# Shaping an antibody against a Thiotrichales glyoxalase

The target, a glyoxalase from Thiotrichales: MLETLKKPGRFCWNGLVTHDVDGAKQFYSELFGWQMEDTVCGEMSLTILSVDGDEIGDIMKMPEDVGETPSMWGGYVTVEDVDLSAARAVKMGGAICVPAQDIPDCGRFCVIKDPQGAMLSLFSHSK

The starting antibody Fv, with its heavy and light variable domains: VH: QVQLVQSGAEVKKPGASVKVSCKASGYILYFLPIHWVRQAPGQRPEWMGWIIFLDGRTKYSQKFQDRVNLTRDTSASTVFMELINLRFEDTAIYYCIRTYGKNPWGQGTLVTVSS VL: EIVLTQSPLSLPVTLGQPASISCRSSQDLRDSDGDNILNWFQQRPGQSPRRLIYKGSNRISGVPDRFSGSGSGTDFTLRISRVEAEDIGVYYCMQHIQVPLTFGQGTRLEIK

Computed backbone of the complex, before any changes:
């Protein structure tokens, strides 16, 4: 990840959860020329997205058992301290959807909802 | 690695309700459901419903939809299954489960309904 | 609702011998990627189920390699190449391609 994306307030990652991974890979590789690398994390298949060797996000398959959940992108914004930013978001009329938790060897994240109901992931990089 | 840790055994009378908690410790995939199943003595597990941790959305088994309520507390990383108007045939071990990972089952919560 | 039918329901086995358990589904369990959305679980007496196999044939990390899964679509098999005393319990197949999640009847494995 580029050092400029680690600065607080910047989007640093984008995840797509989709019902059709192959269709999405074809669509976005043709539309944007993204490089795509399939990998496996445990039992979960991921497609890592990159531009000029810089990883920008991933594609994951939506499991069949969640039914009619729409395919969608989710953004991650870098913050200095996820716990403090989450607390501030709540004070400002937002809500916590996913409480702050560690991602081993990577950092810490949460998911908030703004007062209008839009969700956003917050991420702090390990130092 | 995520562990699902449930509340302890309960003894209830017919007509009462029970609320079982399931705490997720470690990293969880917040857009995937936590399912609830029960296993009566000598029987196969039976699906009751699911809840998505991210937004609290639920889906219920037709059999249980009038008696089960699934909720979550995001600050405690915990989901809850409440079953009301208990009957003797509700005596079972209740499990929270996920459909991925090495240890996808909670340890189970025995609910005994007796007079 | 997808019905899973296991056979046999009772499986007495001599220690050290192989065992095979069949699971047949009323519907094809392959998702849009062709993956078989079928698990095998072992439930030892007094314990919660333990995941052995996912996607029909993939062994969970830490599960002994004497356990293997095979099959596709509607017909699946769990095989234990050499049964050990610790393998006593009930084995279930489960599908999660759709809700309700459904389980086979269970196969009770016992040592003769």
């Amino acid at each position: 990840m580029l050092e400029t994306l680690k600065k607080p307030g910047r989007f640093c990652w984008n995840g797509l959860v989709t019902h059709d991974v192959d269709g999405a890979k074809q669509f976005y590789s043709e539309l944007f020329g993204w490089q795509m690398e399939d990998t496996v994390c445990g039992e979960m298949s991921l497609t890592i997205l990159s531009v000029d060797g810089d990883e920008i996000g991933d594609i994951m398959k939506m499991p069949e058992d969640v039914g009619e959940t729409p395919s969608m992108w989710g953004g991650y914004v870098t913050v200095e301290d996820v716990d403090l930013s989450a607390a501030r978001a709540v004070k400002m009329g937002g809500a916590i959807c996913v409480p702050a938790q560690d991602i081993p060897d990577c950092g810490r994240f949460c998911v908030i909802k703004d007062p209008q109901g839009a969700m956003l992931s917050l991420f702090s990089h390990s130092k | 690695q995520v562990q699902l840790v449930q509340s302890g055994a309960e003894v209830k009378k017919p007509g009462a309700s029970v609320k079982v908690s399931c705490k997720a410790s470690g990293y969880i995939l917040y857009f995937l459901p936590i399912h609830w199943v029960r296993q009566a003595p000598g029987q196969r597990p039976e699906w009751m419903g699911w809840i998505i941790f991210l937004d609290g959305r639920t889906k219920y088994s037709q059999k249980f939809q009038d008696r089960v309520n699934l909720t979550r507390d995001t600050s405690a990383s915990t989901v809850f299954m409440e079953l009301i108007n208990l009957r003797f045939e509700d005596t079972a071990i209740y499990y929270c489960i996920r459909t991925y990972g090495k240890n996808p089952w909670g340890q189970g919560t025995l609910v005994t309904v007796s007079s | 609702e997808i019905v899973l039918t296991q056979s046999p329901l009772s499986l007495p086995v001599t220690l050290g011998q192989p065992a095979s358990i069949s699971c047949r589904s009323s519907q094809d369990l392959r998702d849009s990627d062709g993956d078989n959305i079928l698990n095998w679980f072992q439930q030892r007496p007094g314990q919660s189920p333990r995941r052995l196999i996912y996607k029909g044939s993939n062994r969970i990390s830490g599960v002994p390699d004497r356990f293997s899964g095979s099959g596709s679509g509607t017909d699946f098999t769990l095989r234990i190449s050499r049964v050990e005393a610790e393998d006593i319990g009930v084995y279930y197949c489960m599908q999660h391609i759709q809700v309700p999640l459904t389980f086979g009847q269970g196969t009770r494995l016992e040592i003769k």

The site spans strands bearing hydrophobic residues such as V98, F109 and V111, and loops bearing acidic E43, E64 and D65. Antibody residues are labelled heavy or light and numbered sequentially along each chain; unlabelled residues are the target's. Every structure here, and every verdict on whether binding rises, falls or holds, is computed rather than measured.

## 1. Heavy 27 and 30

We begin with Y to N at heavy position 27 and Y to T at heavy position 30, both in CDR-H1. The starting antibody has no reliable placement on the target, so we cannot say what either ring touches. Does it now bind more or less avidly?

Less avidly, the prediction says. The placement stays uncertain, though losing two aromatic rings may remove useful hydrophobic surface.

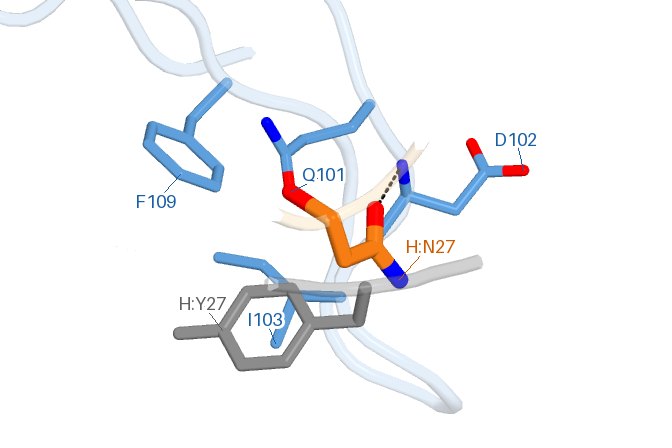
Heavy Y to N at position 27 near Q101, D102, I103 and F109, with the old side chain gray, the new one orange and target residues blue. Here and below, any dashes link polar atoms that lie close in one sampled model; the text follows the consensus of the predictions, so the two can differ.

## 2. Heavy 53 and 100

Take F to L at heavy position 53 (CDR-H2) and Y to L at heavy position 100 (CDR-H3), neither with established contacts. Is the binder improved?

It appears not; predicted binding worsens. No trustworthy complex emerges to explain why.

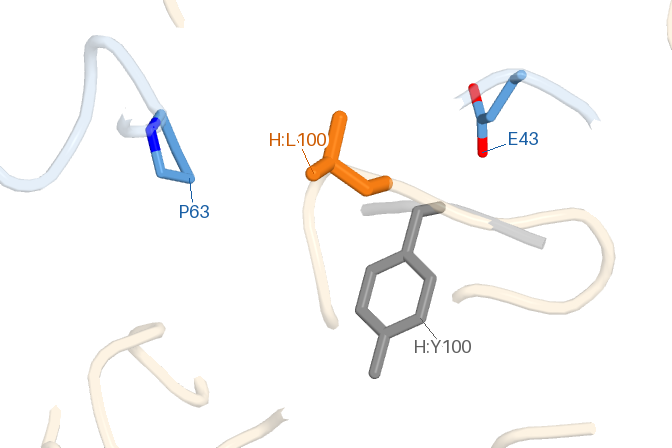
Heavy Y to L at position 100, with E43 and P63.

## 3. Light 31 and 54

Now try D to L at light position 31 (CDR-L1) and Y to N at light position 54 (framework), whose partners are also unknown. Does the antibody hold on any differently?

Yes, its modelled hold weakens. With docking still unresolved, we cannot blame either swap alone.

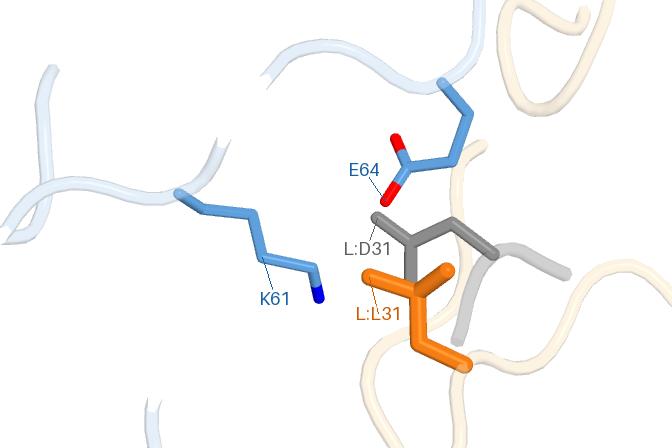
Light D to L at position 31, with K61 and E64.

## 4. Heavy 27, 53 and 100

Three heavy rings with no known contacts change together: Y to L at position 27, F to L at position 53 and Y to L at position 100. Is the interaction likely to be reinforced?

No, it is predicted to be undermined. Leucine keeps these positions hydrophobic but yields no dependable fit.

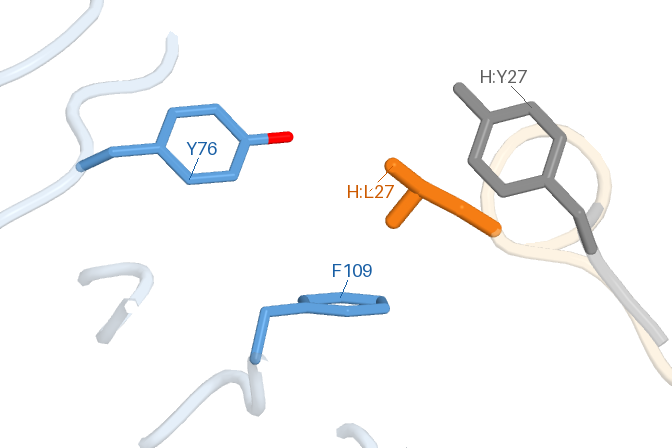
Heavy Y to L at position 27, with Y76 and F109 and the old binder laid onto the new pose.

## 5. Light 32

Consider S to T at light position 32 in CDR-L1, again without assigned contacts. Is the effect on affinity positive, negative or null?

Null, by computation. The threonine is modelled with a hydrogen bond to K61 and a backbone hydrogen bond to E64, but these bring no clear advantage, so we keep the starting sequence.

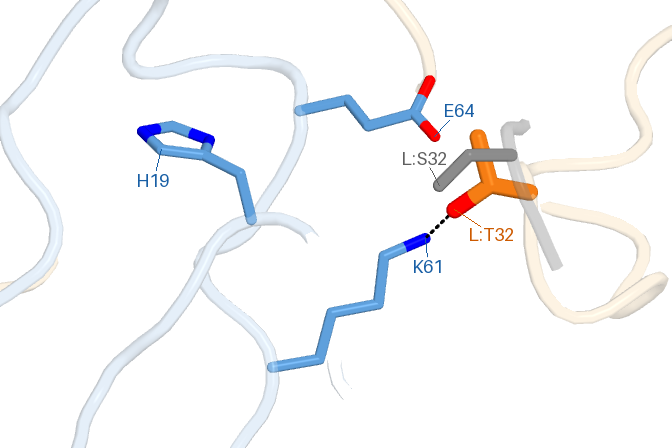
Light S to T at position 32, with H19, K61 and E64.

## 6. Heavy 32 and 100

Here we make L to Y at heavy position 32 (CDR-H1) and Y to Q at heavy position 100. Neither old residue has a defined partner. Would this design bind better or worse than the start?

Far better, the model predicts, and both swaps carry forward. The antibody settles into a defined pose, with heavy Y32 against M44 and P63 and heavy Q100 against E43. A broad ring plausibly suits methionine and proline, and a polar amide suits an acidic neighbour, but the two swaps share the credit.

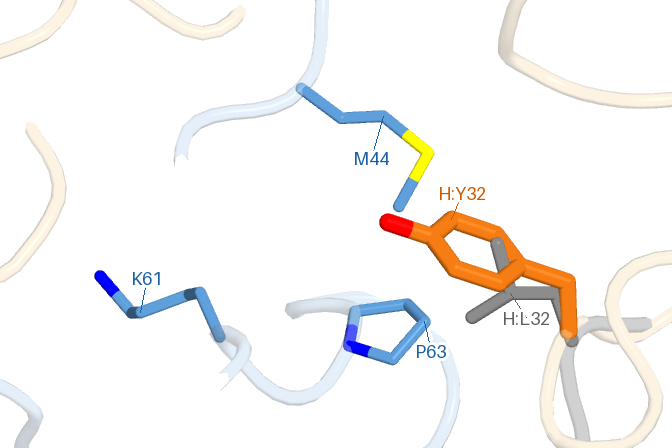
Heavy L to Y at position 32, with M44, K61 and P63.

## 7. Light 96

Light H96 in CDR-L3 only grazes E64 and D65. After H to N at position 96, does the antibody bind more or less avidly than the best design so far?

Less avidly, in the model. Asparagine grazes the same pair, so the contacts do not explain the loss.

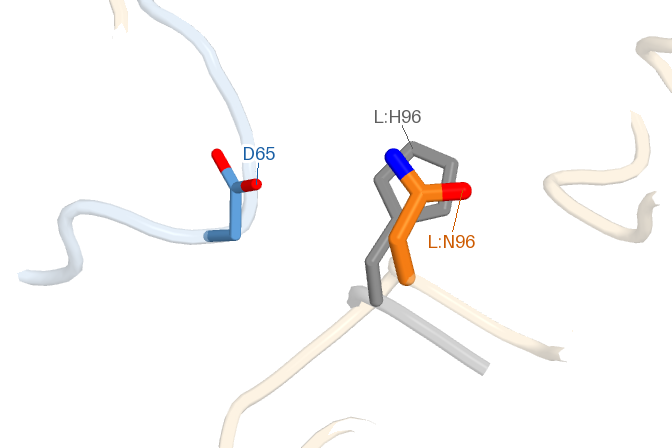
Light H to N at position 96, with D65.

## 8. Heavy 32

Heavy Y32 rests against M44 and P63. Is the binder improved by Y to E at position 32?

It appears not; computed binding worsens. Glutamate finds no lasting partner, while heavy P33 loses D65 and heavy F53 loses P99. A charge probably suits this nonpolar patch poorly, and the ring may also steady other contacts.

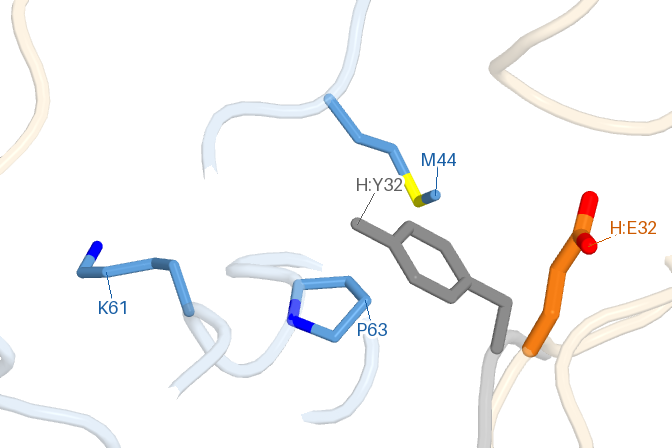
Heavy Y to E at position 32, with M44, K61 and P63.

## 9. Heavy 27, 32 and 33

Heavy Y27 lies against I103 and F109, heavy Y32 against M44 and P63, and heavy P33 against D65 and V66. With Y to K at position 27, Y to V at position 32 and P to A at position 33, does the hold change?

Yes, the predicted hold is far weaker, and the pose becomes unreliable. Charging one hydrophobic contact and shrinking two others likely removes too much support.

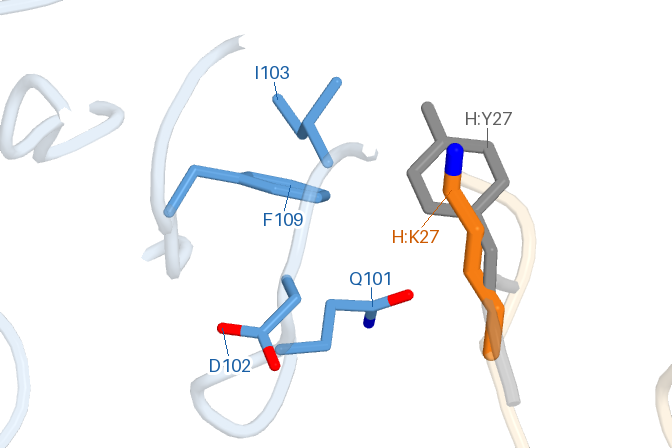
Heavy Y to K at position 27, with Q101, D102, I103 and F109.

## 10. Heavy 57

Heavy R57 in CDR-H2 leans on T69 and hydrogen-bonds to it. Is the interaction likely to be reinforced by R to L at position 57?

No, it is predicted to be severely undermined. This one swap leaves the whole placement in doubt. Leucine has neither arginine's reach nor its hydrogen-bond donors, which suggests that the link to T69 is an anchor.

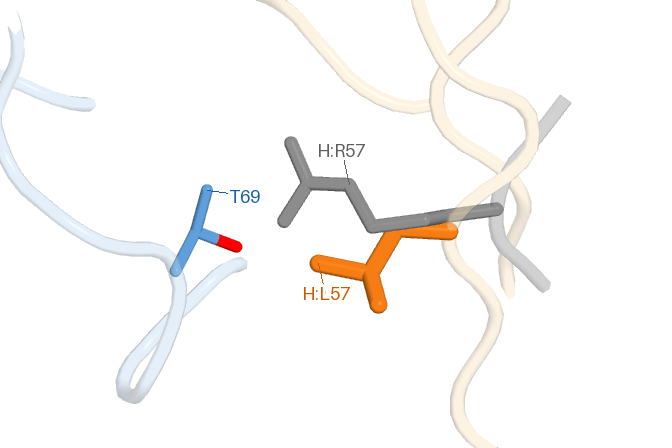
Heavy R to L at position 57, with T69.

## 11. Heavy 31 and 33

Heavy F31 meets V17, M60 and P63, while heavy P33 meets D65 and V66. What is the effect on affinity of F to D at position 31 with P to M at position 33?

Strongly negative, as computed, and no credible pose remains. Aspartate may be costly to bury among nonpolar residues, and methionine may crowd or loosen a loop that proline kept rigid.

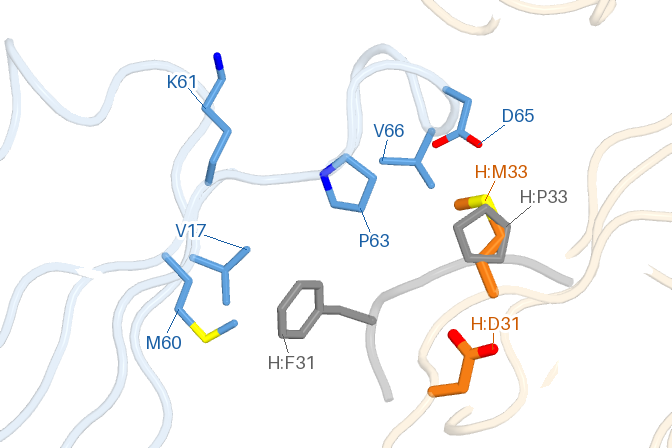
Heavy F to D at position 31 and P to M at position 33, laid onto the earlier design's pose, with V17, M60, K61, P63, D65 and V66.

## 12. Light 31

Light D31 forms a salt bridge with K61 and also presses against negatively charged E64. Would D to S at position 31 bind better or worse than the best design so far?

Better, by prediction, so serine carries forward. It still touches E64, and light I37 now does too, although the salt bridge and light S32's hydrogen bond to K61 disappear. Relieving the repulsion apparently outweighs both losses. Leucine also removed this charge earlier without benefit, but alongside another swap and in an undocked antibody.

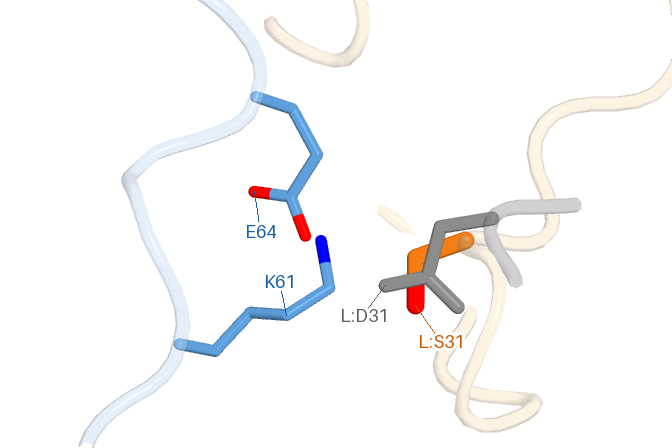
Light D to S at position 31, with K61 and E64.

## 13. Heavy 30 and 50, light 37

Heavy Y30 sits on V98, F109 and V111. Heavy W50 touches V66 and hydrogen-bonds to the D65 backbone, and light I37 contacts E64. After Y to F at heavy position 30, W to H at heavy position 50 and I to N at light position 37, is binding more or less avid?

Less avid, the model suggests. Both new rings keep the old contacts, but light N37 hardly reaches E64. New links from heavy T99 to D65 and from light D33 to K61 do not compensate. Reduced buried surface may be responsible, though no swap is isolated.

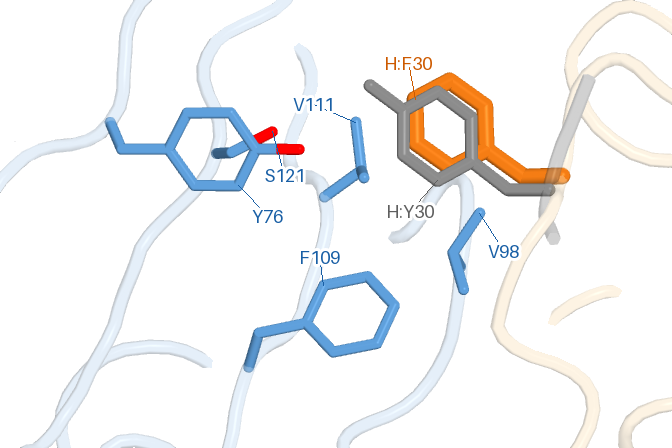
Heavy Y to F at position 30, with Y76, V98, F109, V111 and S121.

## 14. Heavy 26 and 30

Heavy G26 skims Q101, and heavy Y30 covers V98, F109 and V111. Is the binder improved by G to A at position 26 with Y to W at position 30?

It appears not; predicted binding falls. Alanine still only skims Q101, while tryptophan trades F109 for M72. Heavy T99 gains a hydrogen bond to D65, but heavy Y27 loses contact with P104. The larger ring may shift the loop.

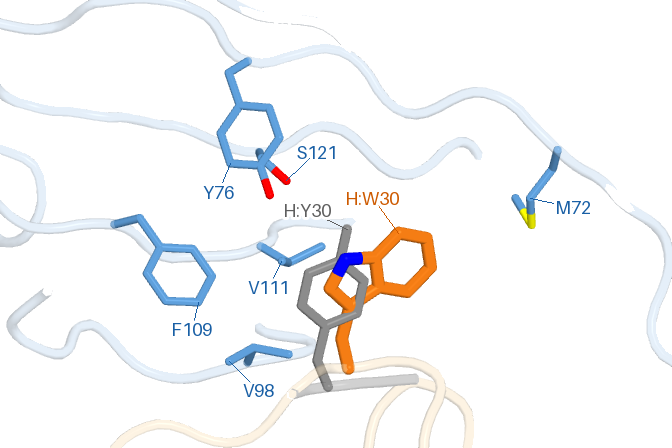
Heavy Y to W at position 30, with M72, Y76, V98, F109, V111 and S121.

## 15. Light 31 and 99

Light S31 touches E64, and light V99 in CDR-L3 touches D65. With S to T at position 31 and V to A at position 99, does the antibody hold on differently?

Yes, it is expected to hold less well. Threonine keeps E64, but alanine scarcely reaches D65, and heavy Y27 loses P104. Light D33 gains a salt bridge to K61 while nearing the like charge of D22. Lost packing is a plausible cause.

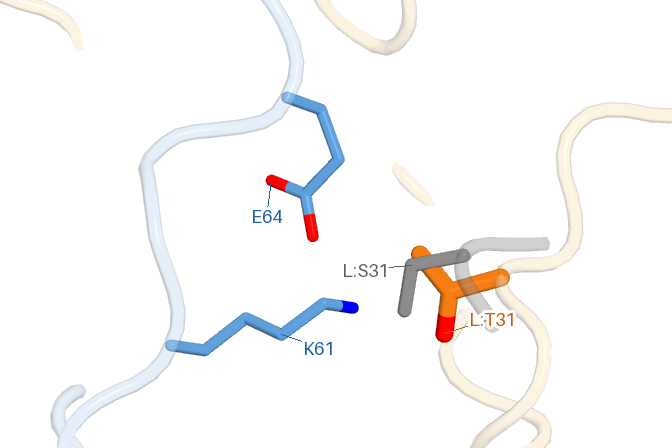
Light S to T at position 31, with K61 and E64.

## 16. Heavy 27 and 52

Heavy Y27 contacts I103, P104 and F109, and heavy I52 in CDR-H2 contacts V66. Are Y to P at position 27 and I to K at position 52 likely to reinforce the interaction?

No, they are predicted to weaken it greatly, leaving no convincing pose. Proline may distort CDR-H1, and lysine's charge is a poor match for V66.

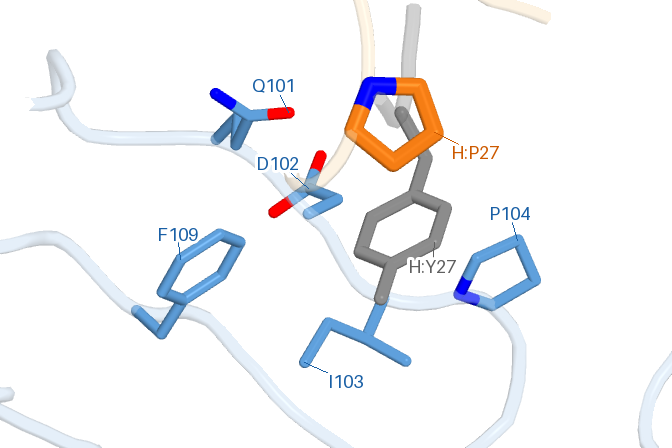
Heavy Y to P at position 27, with Q101, D102, I103, P104 and F109.

## 17. Heavy 26, 27 and 31

Heavy G26 skims Q101, heavy Y27 contacts I103, P104 and F109, and heavy F31 contacts V17, M60 and P63. What is the effect on affinity of G to D at position 26, Y to L at position 27 and F to H at position 31?

Positive, as computed, and all three are kept. Heavy L27 lies against V98 and P99 and makes a backbone hydrogen bond to Q101, while heavy I28 loses its own. Heavy D26 only skims Q101, and heavy H31 retains just V17. Light S31 and I97 leave E64, and light D33 nears D22.

The loop seems to reseat favorably, although the contacts do not fully explain the gain. Leucine at heavy 27 was also part of a weaker design earlier, so context probably matters.

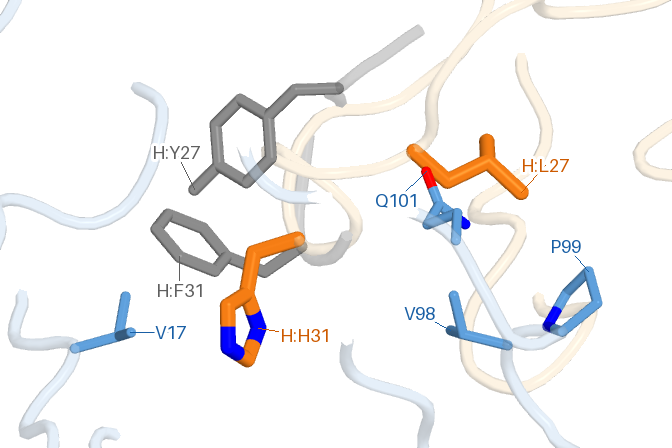
Heavy Y to L at position 27 and F to H at position 31, with V17, V98, P99 and Q101 and the old binder laid onto the new pose.

## What this target wants

The best design overall comes from that last step: VH: QVQLVQSGAEVKKPGASVKVSCKASDLILYHYPIHWVRQAPGQRPEWMGWIIFLDGRTKYSQKFQDRVNLTRDTSASTVFMELINLRFEDTAIYYCIRTQGKNPWGQGTLVTVSS VL: EIVLTQSPLSLPVTLGQPASISCRSSQDLRSSDGDNILNWFQQRPGQSPRRLIYKGSNRISGVPDRFSGSGSGTDFTLRISRVEAEDIGVYYCMQHIQVPLTFGQGTRLEIK

It carries heavy D26, L27, H31, Y32 and Q100 and light S31. It has a confidently modelled interface and is predicted to bind far better than the start.

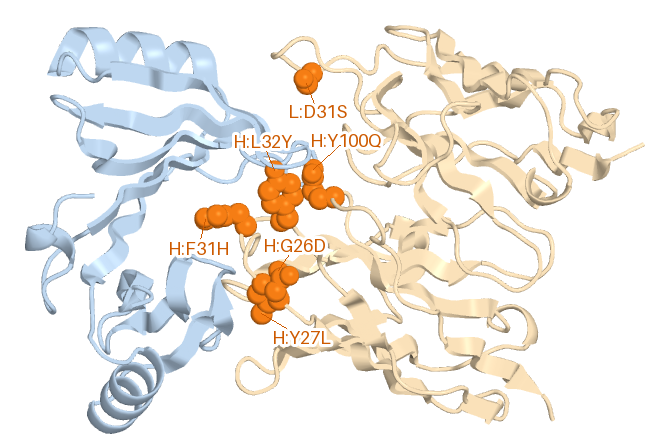
The final complex, with the target pale blue, the binder pale orange and side chains that differ from the start as orange spheres.

The predictions favor a largely hydrophobic CDR-H1: leucine at heavy 27 against V98 and P99, tyrosine at heavy 32 against M44 and P63, and proline at heavy 33 against D65 and V66. Heavy Y30 covers V98, F109 and V111 and hydrogen-bonds to Y76, while an uncharged ring suits heavy 31 beside V17. Heavy W50 and I52 cover V66, and heavy 57 wants arginine's long polar reach to T69.

At the acidic loops, the models favor polar or positive partners: heavy Q100 and light R51 at E43, heavy H35 at D65, and a small neutral serine at light 31 near E64. They disfavor charges on the hydrophobic patches, an acid beside E64 even when it brings a salt bridge, and trimming side chains that already fit. Many of these preferences rest on grouped swaps, so they are firmest at heavy 32, heavy 57 and light 31.